Scientist: Which surface of archaeal elongation factor 1-beta does this nanobody cover?

Colleague: A patch of strands and adjoining loops, with hydrophobic side chains flanked by polar and acidic ones. Every structure and binding effect here is a computer prediction, not a measurement.

Scientist: The target sequence is: MANEVAVSMKIFLEDQGKMGETIAEISKIVKVNSHKTEDIGFGIKALKIIFLMPDGGGIDELEEKIATVPNVSQAQIEEVSRL

The starting nanobody, numbered sequentially rather than by an antibody scheme, is: QVQLQESGGGSVQAGGSLKLSCAASGRGFIIIAMGWFRQAPGQDREFVATIDRAGKAKYADSVKGRFTISRDNAKNTGYLQMNSLKPEDTAVYYCAALALRLGEILYTETYWGQGTQVTVSS

A model of the two together, with the target as the first chain:
């Protein structure tokens, strides 16, 4: 209960037309609590997700795994908040 | 730092063709999108075309069917093939690129070329 964290992550995509498929693949790795987009120019959107996980490490490993999802170009943790 | 170098501008008769190129150079970046904008004397800079990393293009209505944007991701180079040119296409054409800067912190920046003149005579 108090041992959960919310992780905010920004994700840059190879093809934003495949954003739905990409979210589905990420959801196999982490339980995505919410997602939204950020306009980064030229009509291009970055994907922003928030997922929950147990406090206790492993965030960097999850970031790396998410970065290997097809259609993910780069991924970076923006914020980690205790619940 | 990312630098953009435009080439291919010049003068042509109405109905003619030109191909513009824009090469991005530097280290530590990925080009997310490239675009072309143009500015005629006394006018605001006008959107012409953009292309994303997957090759999906968007065009201003005034150039659809006549202009084709493309890119070579391996060369960090974008192109604008301009066919059926009209006098109203006369402008300075600017390349722009949305770059993702790679490092400890990832961030995006937009870079602009110096512009290349395109002149279309009647």
């Amino acid at each position: 209960m108090a041992n959960e964290v919310a992780v905010s992550m920004k994700i840059f995509l190879e093809d934003q037309g495949k954003m739905g498929e990409t979210i589905a693949e990420i959801s196999k790795i982490v339980k995505v609590n919410s997602h939204k987009t950020e306009d980064i120019g030229f009509g291009i959107k970055a994907l922003k997700i928030i997922f929950l996980m147990p406090d206790g490490g492993g965030i960097d490993e999850l970031e790396e795994k998410i970065a290997t999802v097809p259609n993910v170009s780069q991924a970076q943790i923006e914020e980690v908040s205790r619940l | 730092q990312v630098q953009l170098q435009e080439s291919g501008g010049g003068s042509v008769q109405a109905g003619g063709s030109l191909k513009l190129s824009c090469a991005a150079s530097g280290r530590g970046f990925i080009i997310i999108a490239m675009g072309w904008f143009r500015q005629a004397p006394g006018q605001d800079r006008e959107f012409v075309a953009t292309i994303d990393r997957a090759g999906k293009a968007k065009y201003a209505d005034s150039v659809k069917g006549r202009f084709t944007i493309s890119r070579d991701n391996a060369k960090n180079t974008g192109y604008l093939q301009m066919n059926s040119l009209k006098p109203e296409d006369t402008a300075v054409y600017y390349c722009a690129a949305l770059a993702l800067r790679l490092g400890e912190i990832l961030y995006t920046e937009t870079y602009w070329g110096q512009g290349t003149q395109v002149t279309v005579s009647s």

How do they meet?

Colleague: The binder's CDR1, CDR2 and CDR3 loops gather around target Phe42 and Ile44. CDR2 also reaches target Glu14 and Asp15, while CDR3 covers Phe12, Ile40, Gly41, Gln74 and Gln76. Each variant mutates the binder and is compared with the baseline, the best design so far.

Scientist: What happens with T50M in CDR2, plus R101N and E104P in CDR3?

Colleague: The calculation favors this variant, which becomes the baseline. Met50 replaces threonine against target Phe42, plausibly a better hydrophobic partner for the ring. Position 101 makes no lasting contact either way, and Pro104 keeps the backbone hydrogen bond to target Gln76. No mutation can be credited individually.

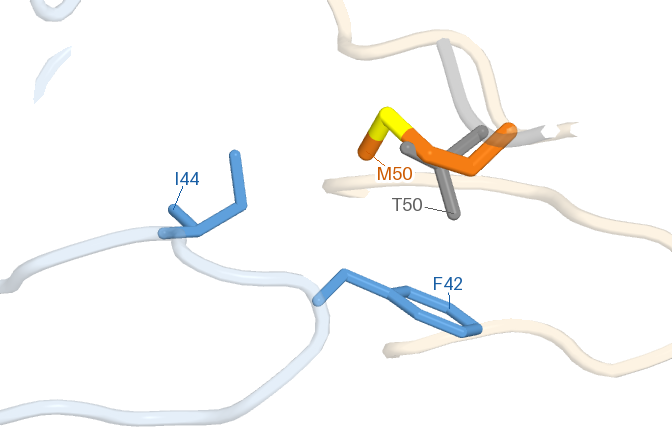
T50M near target Phe42 and Ile44, with the old side chain gray, the new one orange and target residues blue. Throughout, dashed lines are the polar contacts of just the one model drawn; the text counts only contacts that most of the models share.

Scientist: And A33F, in CDR1?

Colleague: It is computed to be strongly unfavorable, with no reliable pose. The binder's Ala33 sits against target Phe42, probably leaving no room for another ring.

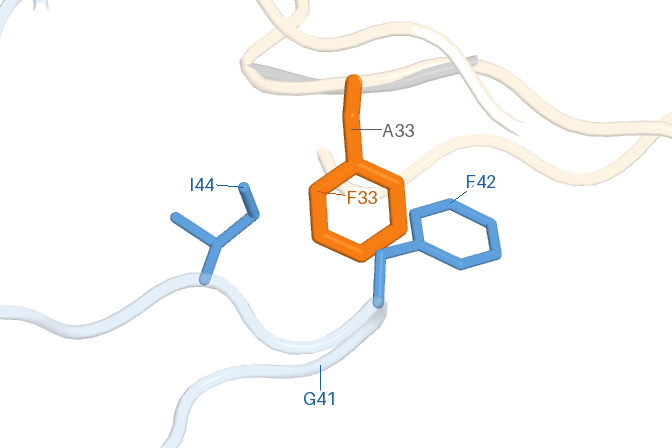
A33F laid onto the baseline pose, near target Gly41, Phe42 and Ile44.

Scientist: What does K56R do in CDR2?

Colleague: It is computed to be neutral, so the baseline stands. Lys56 has no steady partner, whereas arginine forms a salt bridge with target Asp15. Competition from water may cancel the benefit.

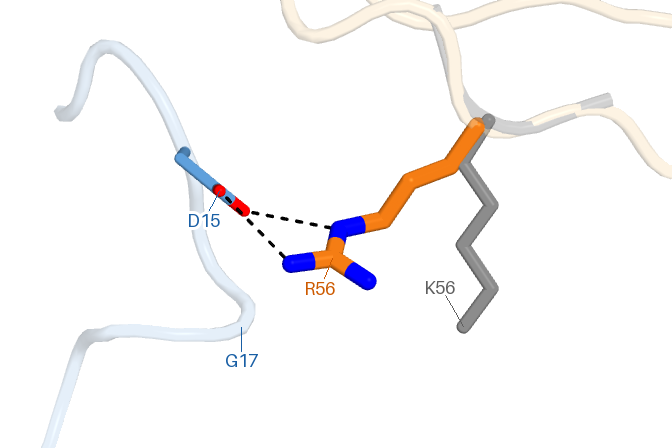
K56R near target Asp15 and Gly17.

Scientist: How about L98I, in CDR3?

Colleague: The calculation strongly disfavors it. Both isomers touch target Ile40, Gly41, Phe42 and Ile44, but neighboring contacts rearrange: the binder's Ile30 leaves target Gln74, and Ala33 trades Phe42 for Ile44. Branching closer to the backbone may spoil the fit.

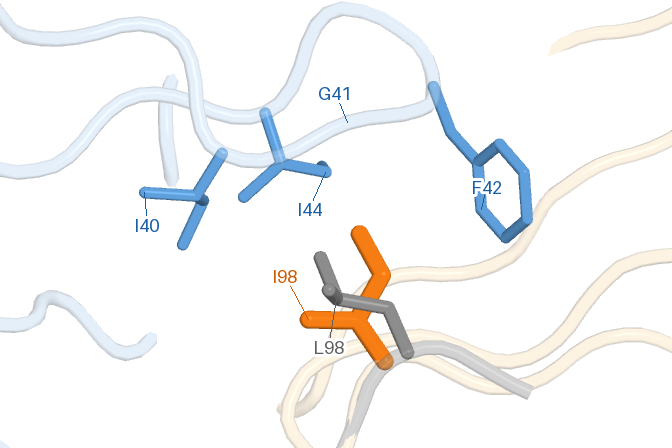
L98I near target Ile40, Gly41, Phe42 and Ile44.

Scientist: Where does M50Y lead?

Colleague: To a strongly unfavorable computed result. Tyrosine still meets target Phe42 and adds a hydrogen bond to its backbone, so the contacts don't explain the drop. Perhaps a rigid ring fits less well than flexible methionine.

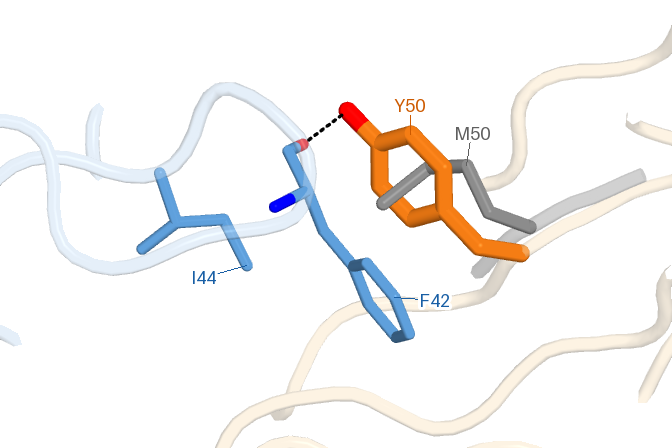
M50Y near target Phe42 and Ile44.

Scientist: Take D52T in CDR2 with L98R and P104I.

Colleague: That variant is heavily disfavored by the calculation. Thr52 contacts target Ile44 more than aspartate does, and Ile104 retains the Gln76 bond. Arg98 hydrogen-bonds to the target's Ile40 backbone but loses Ile44. A charge in this hydrophobic spot is a plausible cause, though not isolated.

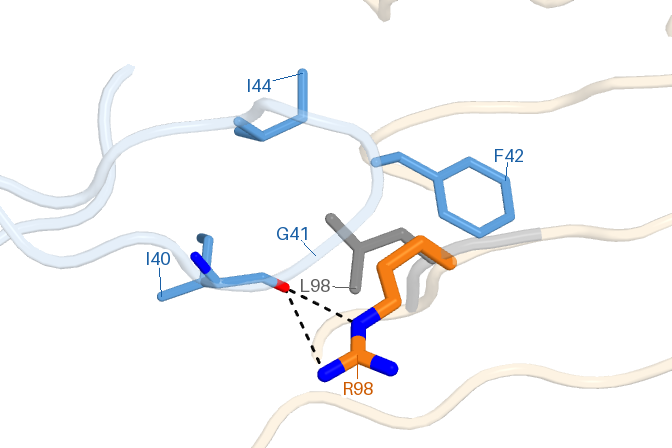
L98R near target Ile40, Gly41, Phe42 and Ile44.

Scientist: And L98V alone?

Colleague: It is computed to be highly unfavorable. The shorter valine misses target Ile44, and CDR1 contacts rearrange much as with isoleucine. Both branch at the beta carbon, suggesting that leucine's shape matters beyond its hydrophobicity.

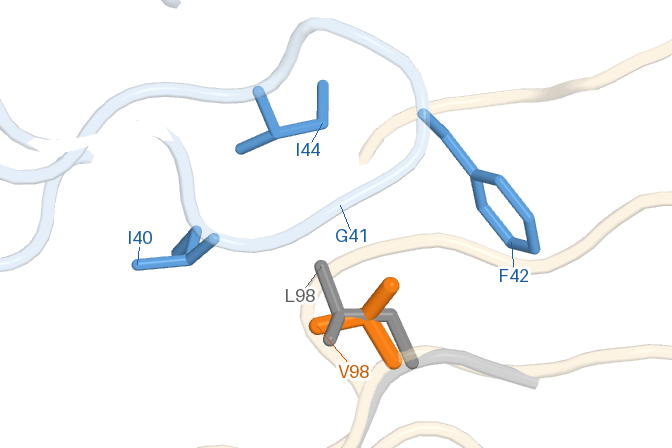
L98V near target Ile40, Gly41, Phe42 and Ile44.

Scientist: What about G35D, in CDR1?

Colleague: The calculation disfavors it sharply and finds no dependable pose. The binder's Gly35 just grazes target Phe42, so aspartate would probably crowd the ring and bury a charge.

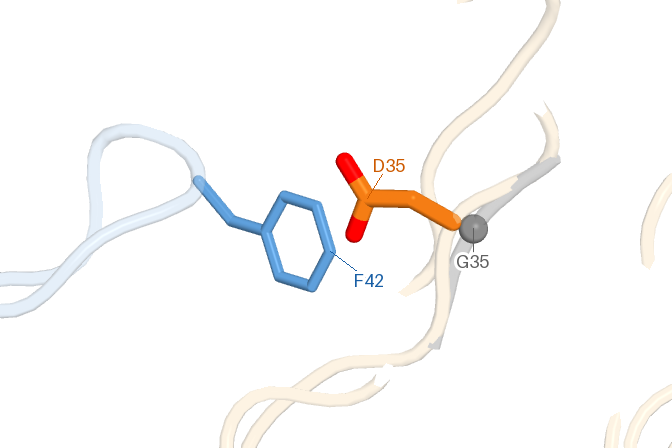
G35D laid onto the baseline pose, near target Phe42.

Scientist: How does L102S fare in CDR3?

Colleague: It is computed to be very unfavorable. Leucine rests against target Gln74, while serine has no stable contact. Even a polar glutamine offers methylene groups for packing, which serine seems too small to cover.

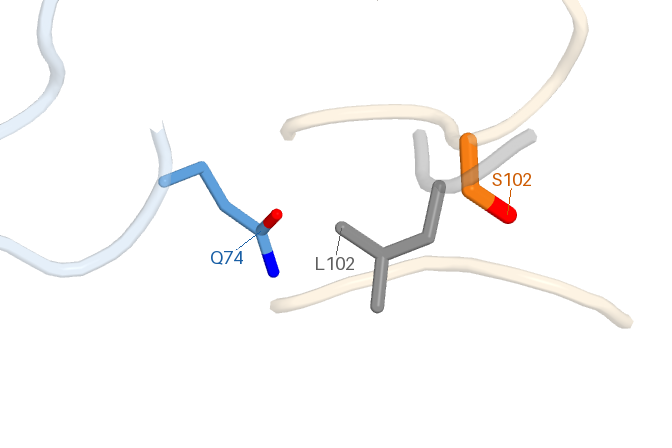
L102S near target Gln74.

Scientist: Suppose we combine D52F, A97V and P104Q?

Colleague: The calculation disfavors that. Phe52 packs against target Glu14 and Ile44, position 97 still only brushes Phe42, and Gln104 loses the Gln76 bond. The pose shifts, and the binder's Arg53 loses its salt bridge to Glu14. The new ring might displace the binder, but the effects are inseparable.

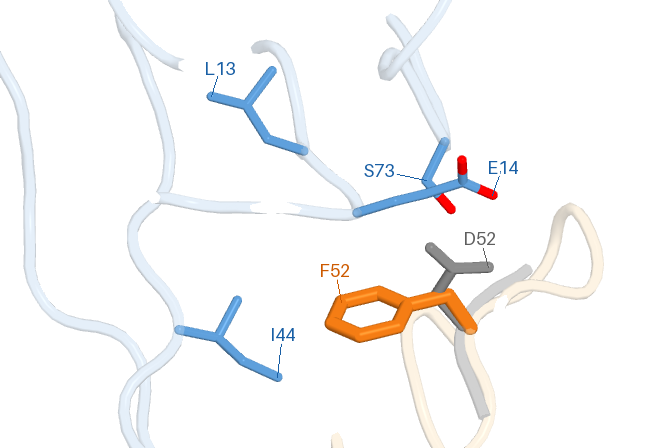
D52F near target Leu13, Glu14, Ile44 and Ser73, with the old binder laid onto the new pose.

Scientist: What comes of R53P, in CDR2?

Colleague: Essentially no computed change, and it isn't kept. Proline gives up the salt bridge but still touches target Glu14, and the binder's Ala54 gains a backbone-to-backbone hydrogen bond there, possibly compensating.

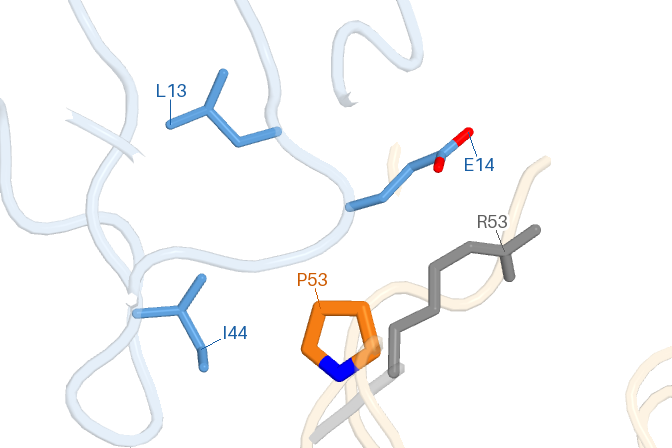
R53P near target Leu13, Glu14 and Ile44.

Scientist: And R53P with L100R and L106E?

Colleague: That is strongly disfavored by the calculation, leaving no trustworthy pose. Since R53P alone is neutral, suspicion falls on the CDR3 pair. Both leucines cover target Phe12 and Gln74, where charged replacements probably pack poorly.

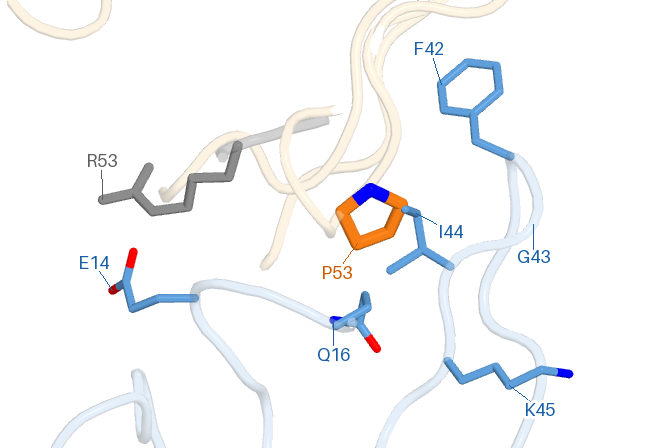
R53P laid onto the baseline pose, near target Glu14, Gln16 and Ile44.

Scientist: What of I30V, G35S and A54T together?

Colleague: They are computed to be unfavorable. Val30 loses isoleucine's contact with target Gln74, and Thr54 stays against Asp15. Ser35 now packs against target Phe42, while the binder's Ala33 loses it. Shortening position 30 or crowding the ring could be responsible.

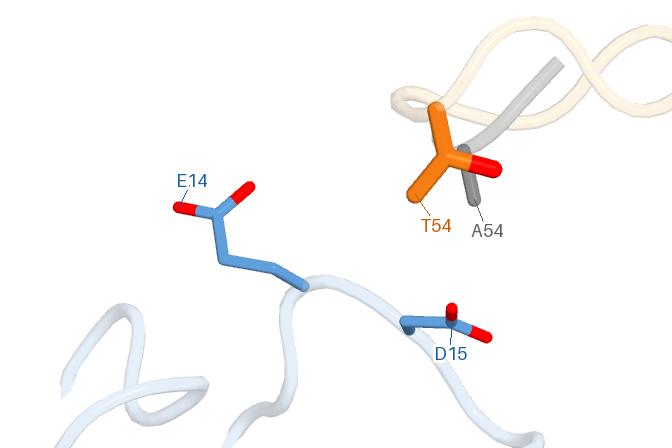
A54T near target Glu14 and Asp15.

Scientist: How do L98M, L100P and P104D turn out?

Colleague: The calculation strongly disfavors them, and no convincing pose emerges. They replace leucines covering the target's Phe42 and Phe12 regions and move a proline within CDR3. Altered packing or loop shape may be to blame.

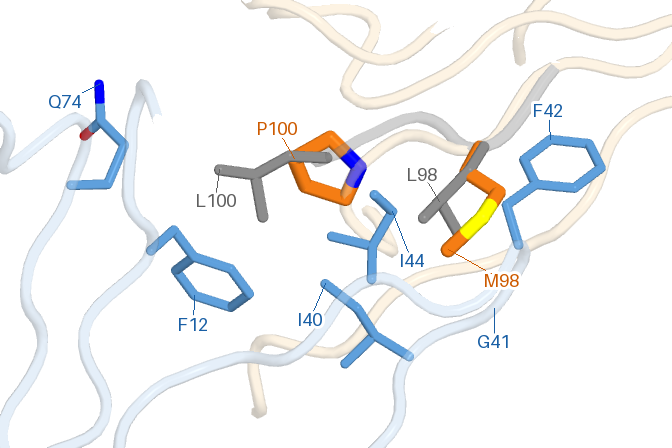
L98M and L100P laid onto the baseline pose, near target Phe12, Phe42 and Gln74.

Scientist: And I32M, in CDR1?

Colleague: It is favored by the calculation and becomes the baseline. Ile32 contacts target Ile44, whereas methionine only skims Phe12 and Leu13. The binder's Ala33 gains target Ile44, and Thr110 regains Phe42. Methionine may let its neighbors settle, although those contacts also appear in disfavored variants and cannot fully explain the gain.

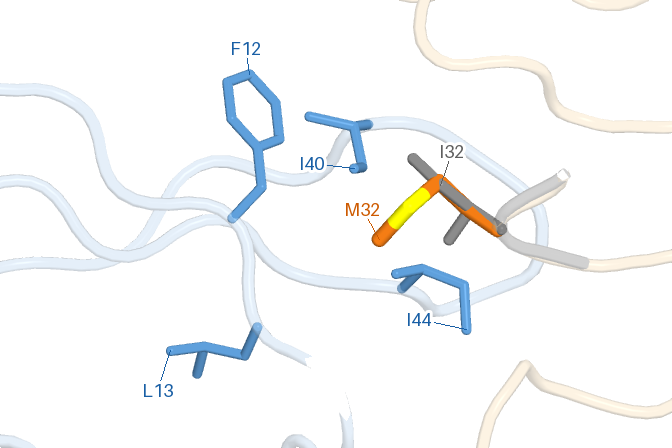
I32M near target Phe12, Leu13, Ile40 and Ile44.

Scientist: What about I31V, K56R and A57T?

Colleague: The calculation is indifferent, so the baseline stays. Arg56 again pairs with target Asp15, while binder positions 31 and 57 have no persistent contact before or after.

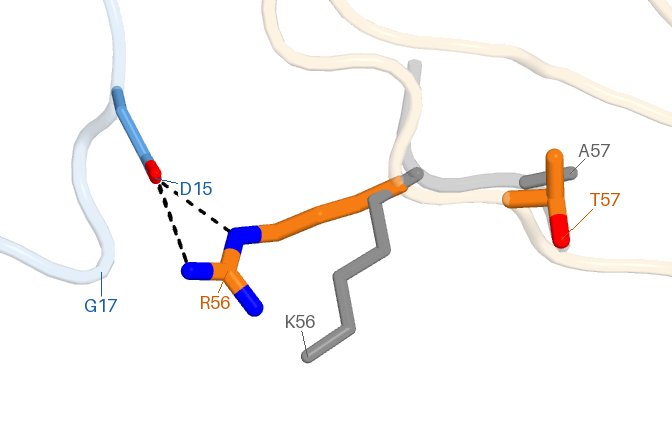
K56R and A57T near target Asp15 and Gly17.

Scientist: And I31V by itself?

Colleague: It is computed to be neutral and isn't adopted. Neither side chain engages the target, so losing a methyl group presumably matters little.

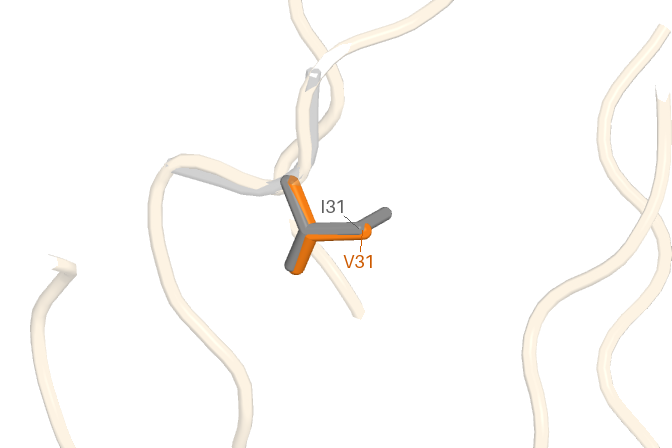
I31V, with no target residue close enough to draw.

Scientist: What happens with I30F, G103P and L106G?

Colleague: They are computed to be strongly unfavorable. Phe30 keeps only a glancing contact near target Gln74, and Pro103 adds little. Gly106 loses leucine's packing against target Phe12 and Gln74 and its backbone bond to Gln76. The binder's Leu102 and Pro104 also lose their contacts, suggesting this stretch of CDR3 works as a unit.

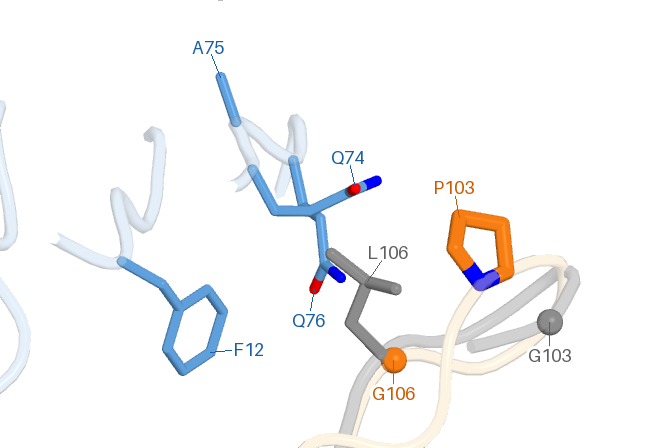
L106G and G103P near target Phe12, Gln74, Ala75 and Gln76.

Scientist: Which design comes out best overall?

Colleague: The one carrying I32M, T50M, R101N and E104P. The calculation strongly favors it over the start, with a confidently predicted interface. Its sequence is: QVQLQESGGGSVQAGGSLKLSCAASGRGFIIMAMGWFRQAPGQDREFVAMIDRAGKAKYADSVKGRFTISRDNAKNTGYLQMNSLKPEDTAVYYCAALALNLGPILYTETYWGQGTQVTVSS

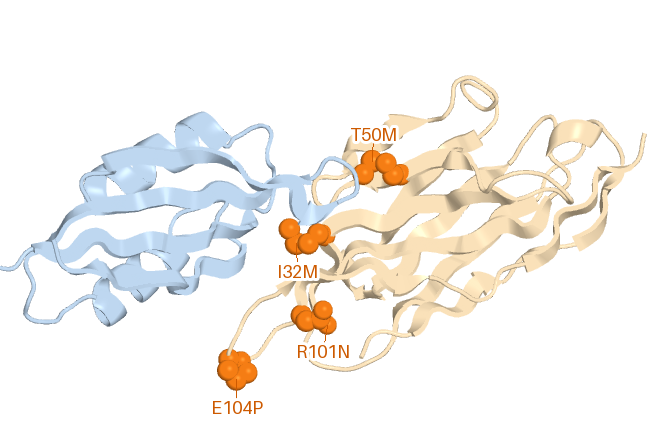
The final complex, with the target pale blue, the binder pale orange and side chains differing from the start as orange spheres.

Scientist: So what does this target want from a binder?

Colleague: The predictions favor closely fitted aliphatic packing. Around target Phe42 and Ile44, that means leucine at binder position 98, small Ala33 and Gly35, and methionine at 32 and 50, though Met50 arrives only in combination. Across target Phe12, Gln74 and Gln76, they favor keeping Ile30, Leu100, Leu102 and Leu106, with backbone hydrogen bonds from 104 and 106; of those residues, only Leu102 is changed alone.

Avoid aromatic rings at binder positions 33 and 50, beta branching at 98, shrinking 102, and probably charges against the hydrophobic patch. Binder positions 31, 53 and 56 look more tolerant, and gaining or losing a salt bridge at the target's acidic edge makes little difference to predicted binding.